The surface we are looking at belongs to YbaA, an uncharacterized protein from Escherichia coli O157:H7. It is mostly helical, with contributions from strands and loops, and it mixes methionines and aromatic rings with polar and charged side chains. Our binder is a nanobody, and we edit it step by step, always working from the best design so far. Every structure and binding outcome here is a computer prediction, and none has been measured in the laboratory.

Here is the target: MKYVDGFVVAVPADKKDAYREMAAKAAPLFKEFGALRIVECWASDVPDGKVTDFRMAVKAEENEEVVFSWIEYPSKEVRDAANQKMMSDPRMKEFGESMPFDGKRMIYGGFESIIDE

And here is the starting nanobody: EVQLVESGGGLVQPGGSLRLSCAASGFTQLFYYLSWVRQAPGKGLEWVATISTFGNEKYYVDSVKGRFTISRDNAKKSLYLQMNSLRAEDTAVYYCARSLAGNVVDPDNLYFDHRGQGTLVTVSS

Computed backbone of the complex, before any changes:
Amino acid sequence: MKYVDGFVVAVPADKKDAYREMAAKAAPLFKEFGALRIVECWASDVPDGKVTDFRMAVKAEENEEVVFSWIEYPSKEVRDAANQKMMSDPRMKEFGESMPFDGKRMIYGGFESIIDE
Amino acid sequence: EVQLVESGGGLVQPGGSLRLSCAASGFTQLFYYLSWVRQAPGKGLEWVATISTFGNEKYYVDSVKGRFTISRDNAKKSLYLQMNSLRAEDTAVYYCARSLAGNVVDPDNLYFDHRGQGTLVTVSS
């Protein structure tokens, strides 16, 4: 069963292309360290909720859109090892320095697959 | 298991300096921010400083700006707090903590999922 890192991020709408460029450069590094698949999704039809919604989850501002992303690994062990190696990789530091969004409002977690069809 | 081990505390005169260290192990540190929080005798926890994974974002509570510097060394899995121009009100047990980025910089809504045992800093003449 795959292991998944999930992300929700609020990105200024006028920085969509900068975000895409960063994500495209970062994806091969994740694959180099063992990721199977990386998907980055820009908001298209994200409804507002009364109790909660994607925008509330990240305190998205009026000029921002939500990105929903995930990284699939073959196991938690592979994911943990990959993340450890990336901590010391200077290419990852370079991406962190040029993030086109407010990292304080990013949410993230690791998830075990319970259905994978 | 998650381990955060603080060191470097001690007795120091007002105006003096100390450097705190935290050894972090037992977790994947990518995407975690690391923080220093403190607890003065008989008081609640106060957020002090936070640093992003790669050190490109650093945040401080107003009372320590210009005096304290947070840093981290990812190769050594270590977090540091350089404390200069210490004052009596800086007396506290200092804890190293990990957290998701978004909710740590709000002193009224302090949250972290793990912290160490702390290191005592006493600023006294």

Residues are numbered sequentially along each chain, without an antibody numbering scheme. At the outset, the model cannot place the nanobody on the target with any confidence.

We begin in the binder's CDR2 loop with F54→E, and predicted binding is reduced. An aromatic ring gives way to a negative charge, but neither version has a reliable position on the target, so we have no contacts to explain the loss.

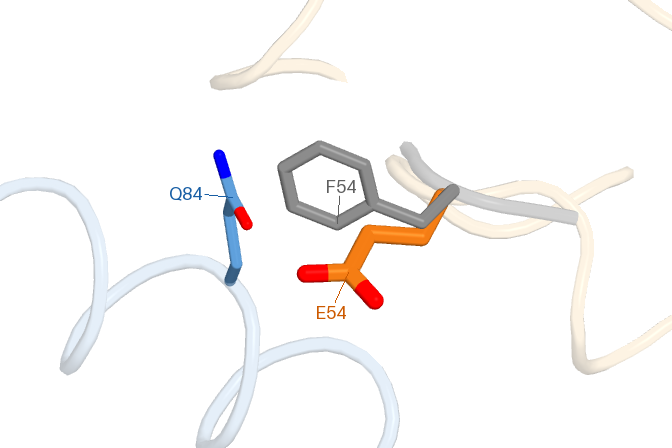
F54→E near target Q84, with the old binder laid onto the new pose, the old side chain in gray, the new one in orange and the target in blue. Only one of the repeated predictions is pictured each time, with dashes for its possible hydrogen bonds; the text goes by what most predictions agree on, which may be fewer bonds.

E57→N, also in CDR2, is predicted to be deleterious. It replaces an acid with a shorter, neutral amide. The placement remains uncertain, and so does the cause.

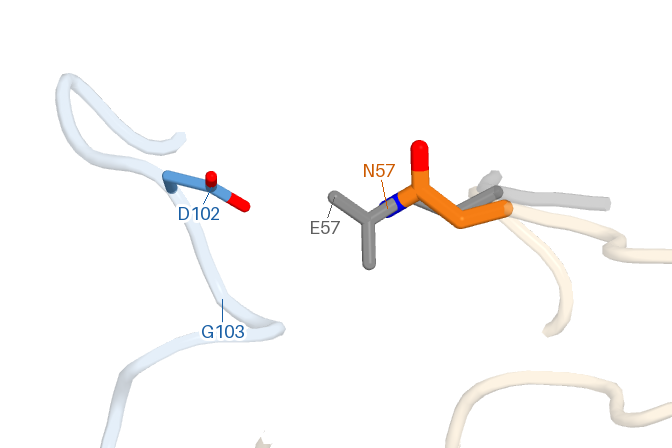
E57→N beside target D102 and G103.

In CDR1, Y32→F is predicted to be neutral. Without its hydroxyl, the ring is modelled just grazing target Y108. So light a touch brings no evident gain, and we keep the starting design.

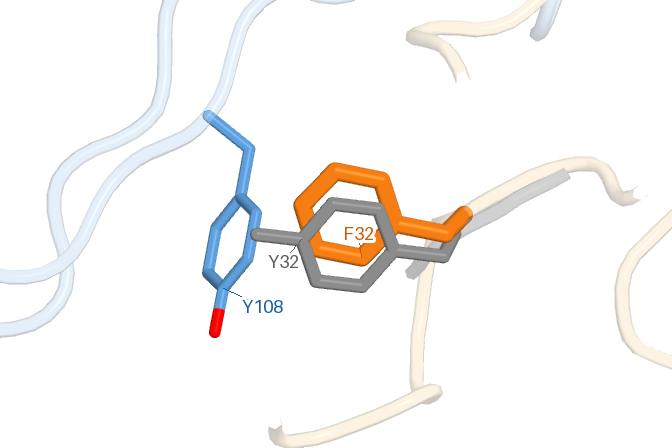
Y32→F beside target Y108.

The next design combines Q29→I/F54→Q, and predicted affinity is lower. CDR1 gains a hydrophobic side chain while CDR2 loses one. There is no trustworthy complex to inspect, and we cannot divide the blame between the edits.

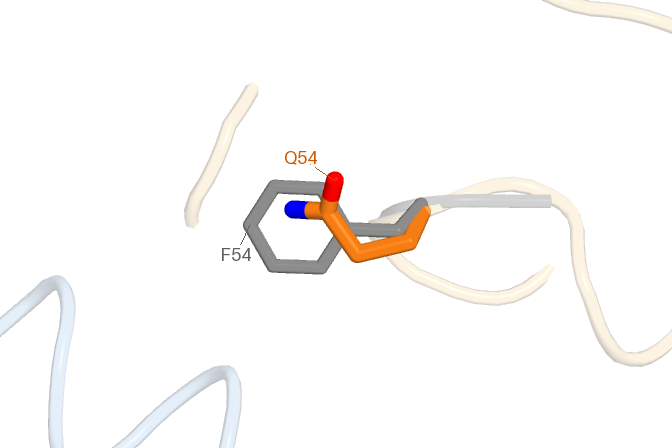
F54→Q, with the old binder laid onto the new pose and no target residue near enough to draw.

N56→T is inferior by the score. Threonine keeps this CDR2 position polar while adding a branch close to the backbone, but the nanobody still finds no settled position, leaving the result unexplained.

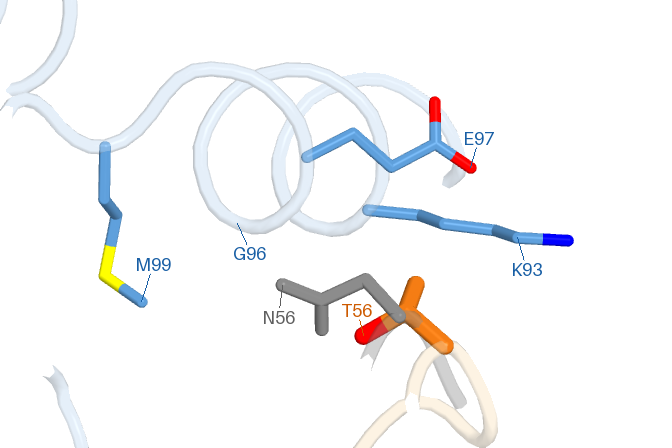
N56→T with target K93, G96, E97 and M99.

Back in CDR1, L30→F improves predicted binding. Now we have a complex we can read: the new ring rests against target N83, M86, M87 and M92, all in helices. Flexible methionine side chains mould well around aromatic rings, which may be what anchors the loop. This becomes the best design so far.

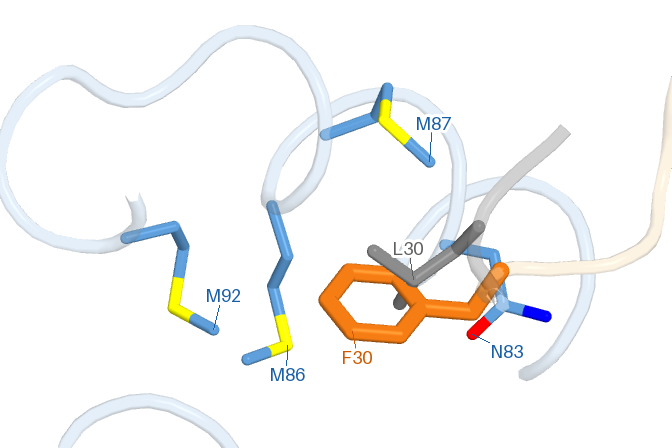
L30→F among target N83, M86, M87 and M92.

On that background, Y32→F/N56→Y leaves predicted binding essentially unchanged. Binder position 32 still lies against target M87 and adds a hydrogen bond from its backbone to target Y108. At binder position 56, tyrosine trades a hydrogen bond to the backbone of target G96 for one to that of K93. Elsewhere, binder T28 gains a hydrogen bond to target R79, while binder Y33 loses one to target K104. Gains and losses seem to cancel, and neither edit is kept.

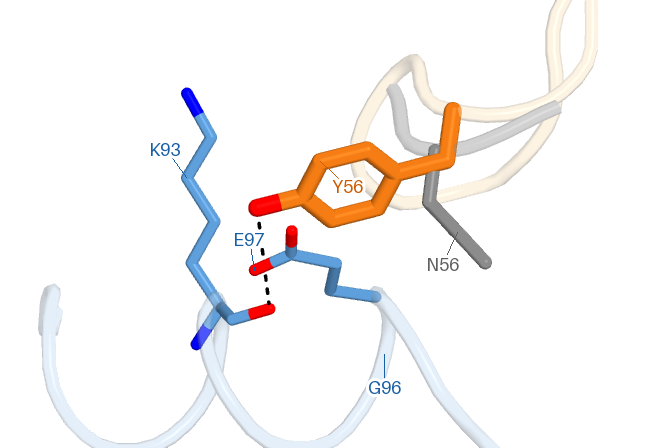
N56→Y, from the paired edit, with target K93, G96 and E97.

With N56→L, predicted affinity is far lower. The asparagine sits against target G96 and hydrogen bonds to its backbone. Leucine is similar in size but cannot make that bond, and the model no longer places the binder reliably. This suggests that the spot needs a polar partner.

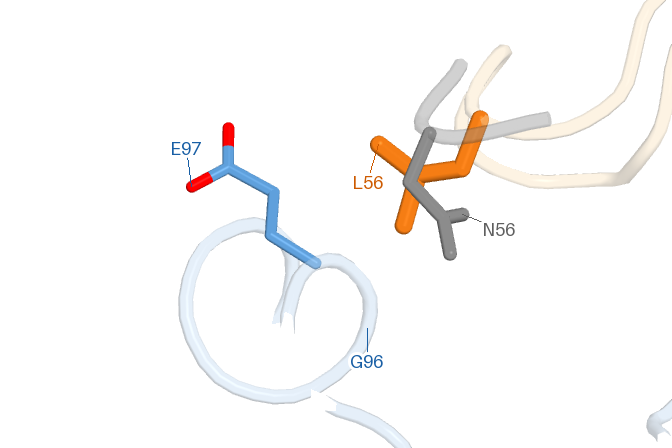
N56→L beside target G96 and E97.

N56→Y by itself slightly reduces predicted binding. Tyrosine again bonds to the backbone of target K93 and lies along K93, G96 and E97, while binder Y32 loses contact with target M87. Keeping a hydrogen bond may be why tyrosine costs so much less than leucine. Asparagine stays.

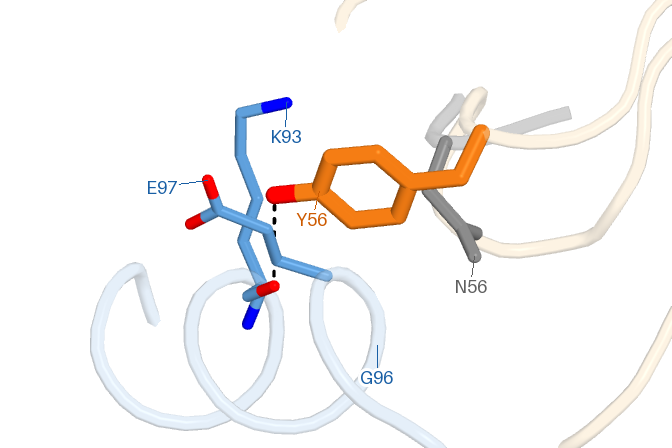
N56→Y with target K93, G96 and E97.

Moving to CDR3, A101→P is predicted to be damaging. The alanine has no consistent contact with the target, and with proline the whole placement becomes uncertain. Proline restricts the backbone, so a change in loop shape is possible, though no contact tells us that.

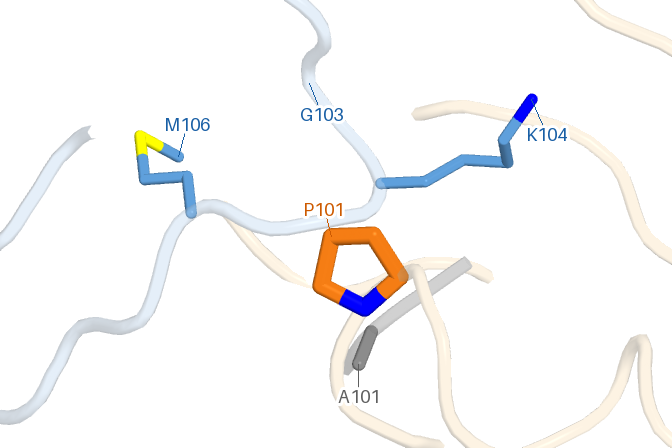
A101→P near target G103, K104 and M106.

The pair A101→P/P107→E is predicted to be beneficial. Binder P101 now presses against target M106, and the backbone of binder F30 gains a hydrogen bond to target Y108. Binder position 107 makes no lasting contact before or after, yet editing it turns the proline at 101 from a loss into part of a gain. Perhaps removing one proline lets CDR3 accommodate the other. We have not seen P107→E alone, and both edits go forward.

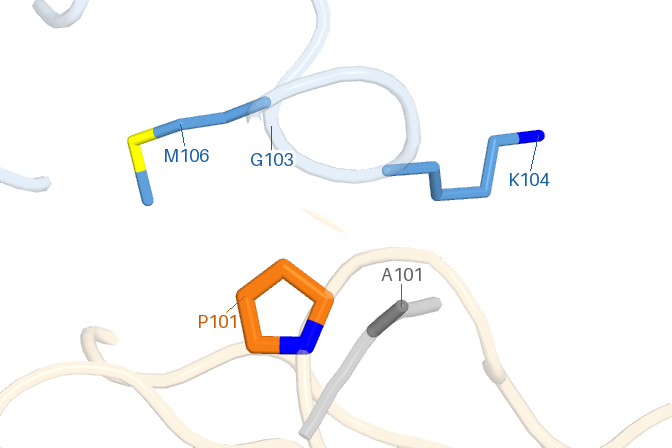
A101→P, from the paired edit, near target G103, K104 and M106.

Next comes F30→L, restoring the original leucine, and predicted affinity is higher. Binder L30 keeps the contacts with target N83, M86 and M87 and the backbone bond to Y108, but touches the target's own F30 in place of M92. Binder F54 gains contact with target M87 and K93, and framework residue N74 bonds to the backbone of target M87. With CDR3 changed, the smaller side chain may let the binder seat more closely. Notice that the preference at this position has reversed with its background. This is now the best design so far.

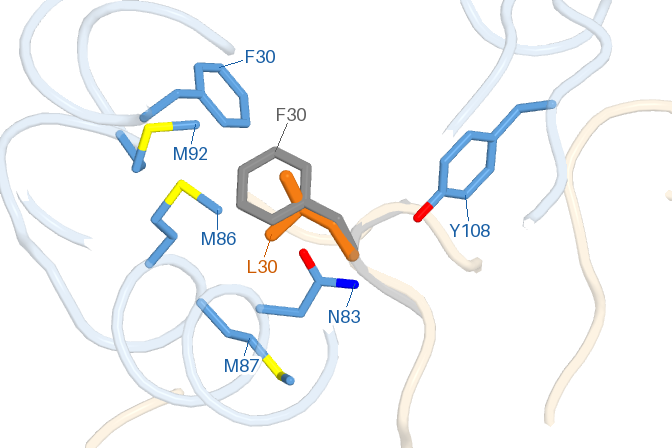
Binder F30→L among target F30, N83, M86, M87, M92 and Y108.

F27→H, in CDR1, probably reduces predicted binding. Either residue bonds to target Q84 through its backbone, so the local contact explains little. Further away, binder Q29 and F31 gain hydrogen bonds to target Y108, while binder F54 loses its packing against target M87 and binder N74 its bond there. Those losses may weigh more.

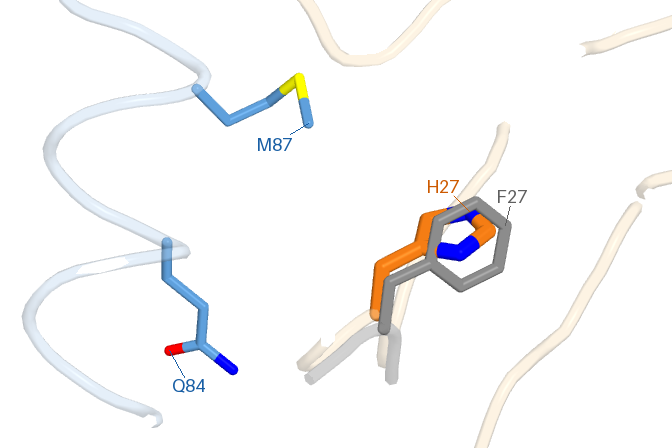
F27→H beside target Q84 and M87.

L30→M is predicted to be strongly deleterious. Methionine still meets target N83, M86 and M87, but the contact with target F30 and the backbone bond to Y108 disappear. Binder Y32 also comes away from target M87. Hydrophobic character alone seems insufficient here, and the unbranched, flexible chain may hold CDR1 less precisely.

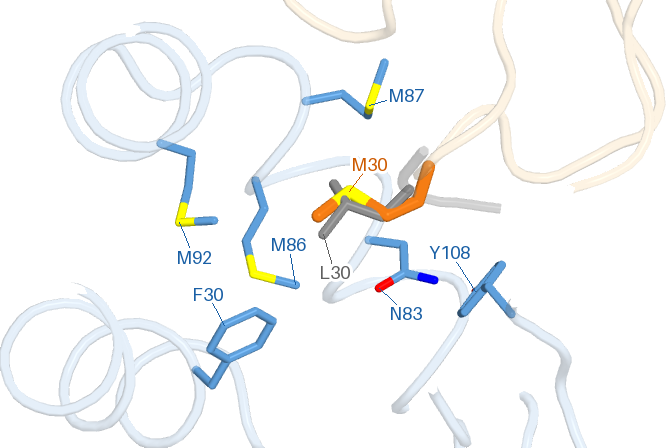
Binder L30→M among target F30, N83, M86, M87, M92 and Y108.

L30→I is far inferior by the score. Isoleucine has the same atoms as leucine, yet the model loses any dependable placement. Moving the branch next to the backbone plausibly spoils the fit against target F30, M86 and M87.

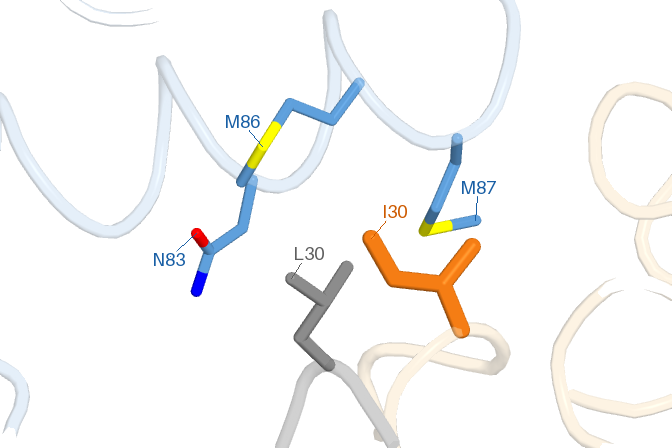
L30→I near target N83, M86 and M87, with the old binder laid onto the new pose.

In CDR3, V104→Y greatly reduces predicted binding. The valine rests against target K104, whereas the tyrosine hydrogen bonds to target K59. Over in CDR1, binder L30 loses its contact with target F30 and its backbone bond to Y108. The larger ring appears to shift the binder, at a cost that the new contacts do not repay.

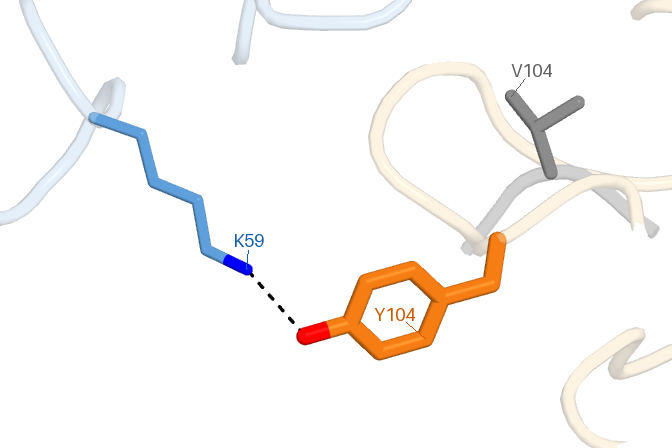
V104→Y near target K59, with the old binder laid onto the new pose.

With G26→E, predicted affinity is probably lower. This CDR1 glycine only brushes target Q84, and glutamate makes fuller contact. But CDR2 rearranges: binder F54 leaves target M87 and K93 and picks up F95, and binder N56 loses its bond to target G96. A local gain may be paid for across the interface.

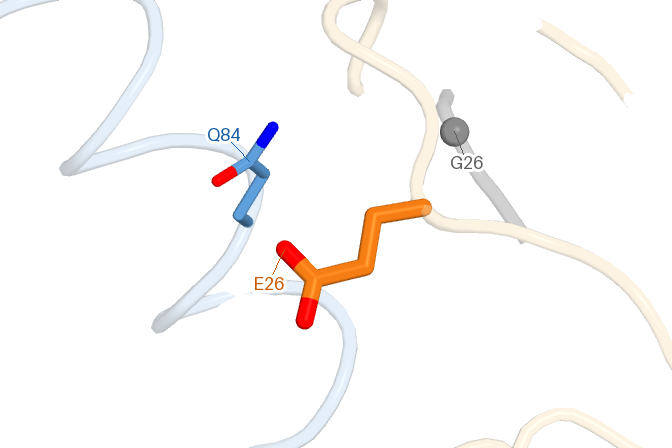
G26→E beside target Q84, with the old binder laid onto the new pose.

E57→Y is predicted to be damaging, though with some doubt. The glutamate sits near target D102, a like charge. Tyrosine removes that repulsion, lies against target F101 and D102 and bonds to their backbone, while binder Y33 and Y59 also bond to target D102. However, binder L30 loses its backbone bond to target Y108, and binder F54 parts from target M87 and K93. Those older contacts may be the more valuable ones.

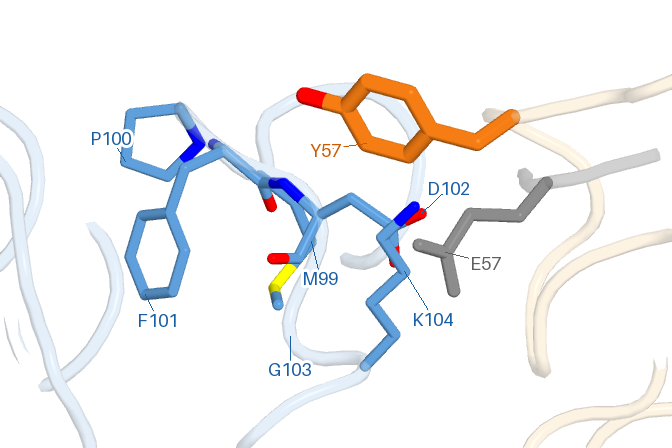
E57→Y along target M99, P100, F101, D102, G103 and K104.

For L30→M/Y33→T, predicted binding is sharply reduced. Before the edits, binder L30 sits among the target's methionines, and binder Y33 lies against target K104 and bonds to the backbone of G103 and K104. Afterwards, no reliable complex remains. Threonine is probably too short to do the tyrosine's job, but L30→M is very costly alone, so we cannot assign Y33→T its share.

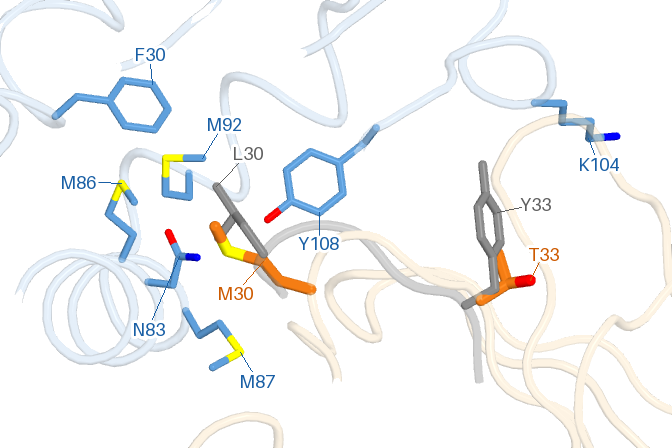
Binder L30→M/Y33→T with target F30, N83, M86, M87, M92, K104 and Y108.

The best design overall is therefore the one obtained by restoring L30. It differs from the start only by A101→P/P107→E, yet its predicted binding is greatly improved, and its interface is modelled with moderate confidence.

Here is its sequence: EVQLVESGGGLVQPGGSLRLSCAASGFTQLFYYLSWVRQAPGKGLEWVATISTFGNEKYYVDSVKGRFTISRDNAKKSLYLQMNSLRAEDTAVYYCARSLPGNVVDEDNLYFDHRGQGTLVTVSS

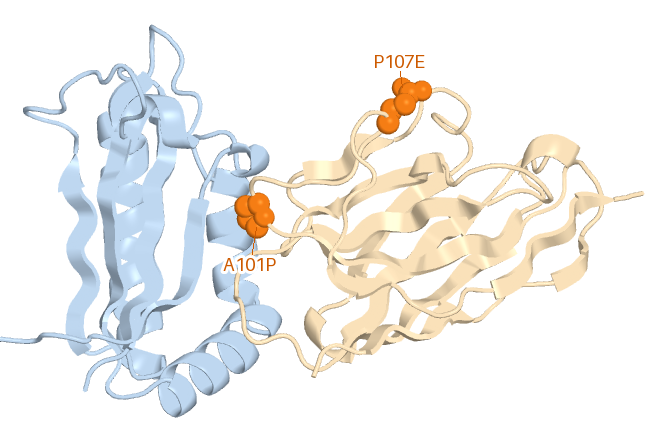
The whole final complex, with the target in pale blue, the binder in pale orange and the side chains changed by A101→P/P107→E as orange spheres.

So what does this target want from a binder? The predictions favor a hydrophobic centre supplied by CDR1. Binder L30 fits against target F30, N83, M86 and M87, binder F31 against target F7, M99, M106 and Y108, and binder Y32 against target M87. The backbone of binder F27, T28 and L30 adds hydrogen bonds, and binder Y33 reaches the backbone of target G103 and K104. Once CDR3 is edited, leucine is the preferred shape at binder position 30. The case for an aromatic ring at 31 rests on contacts alone.

Around that centre, the predictions favor a binder with phenylalanine at 54, against target M87, M92, K93 and G96, and a small hydrogen-bonding amide at 56. In CDR3 they favor proline at 101, facing target M106, together with glutamate at 107, and a compact valine at 104.

They argue against methionine or isoleucine at binder position 30, leucine at 56, tyrosine at 104, and proline at 101 while 107 is still proline. More tentatively, they discourage adding contacts at binder positions 26 and 57 when doing so draws binder F54 away from target M87 and K93.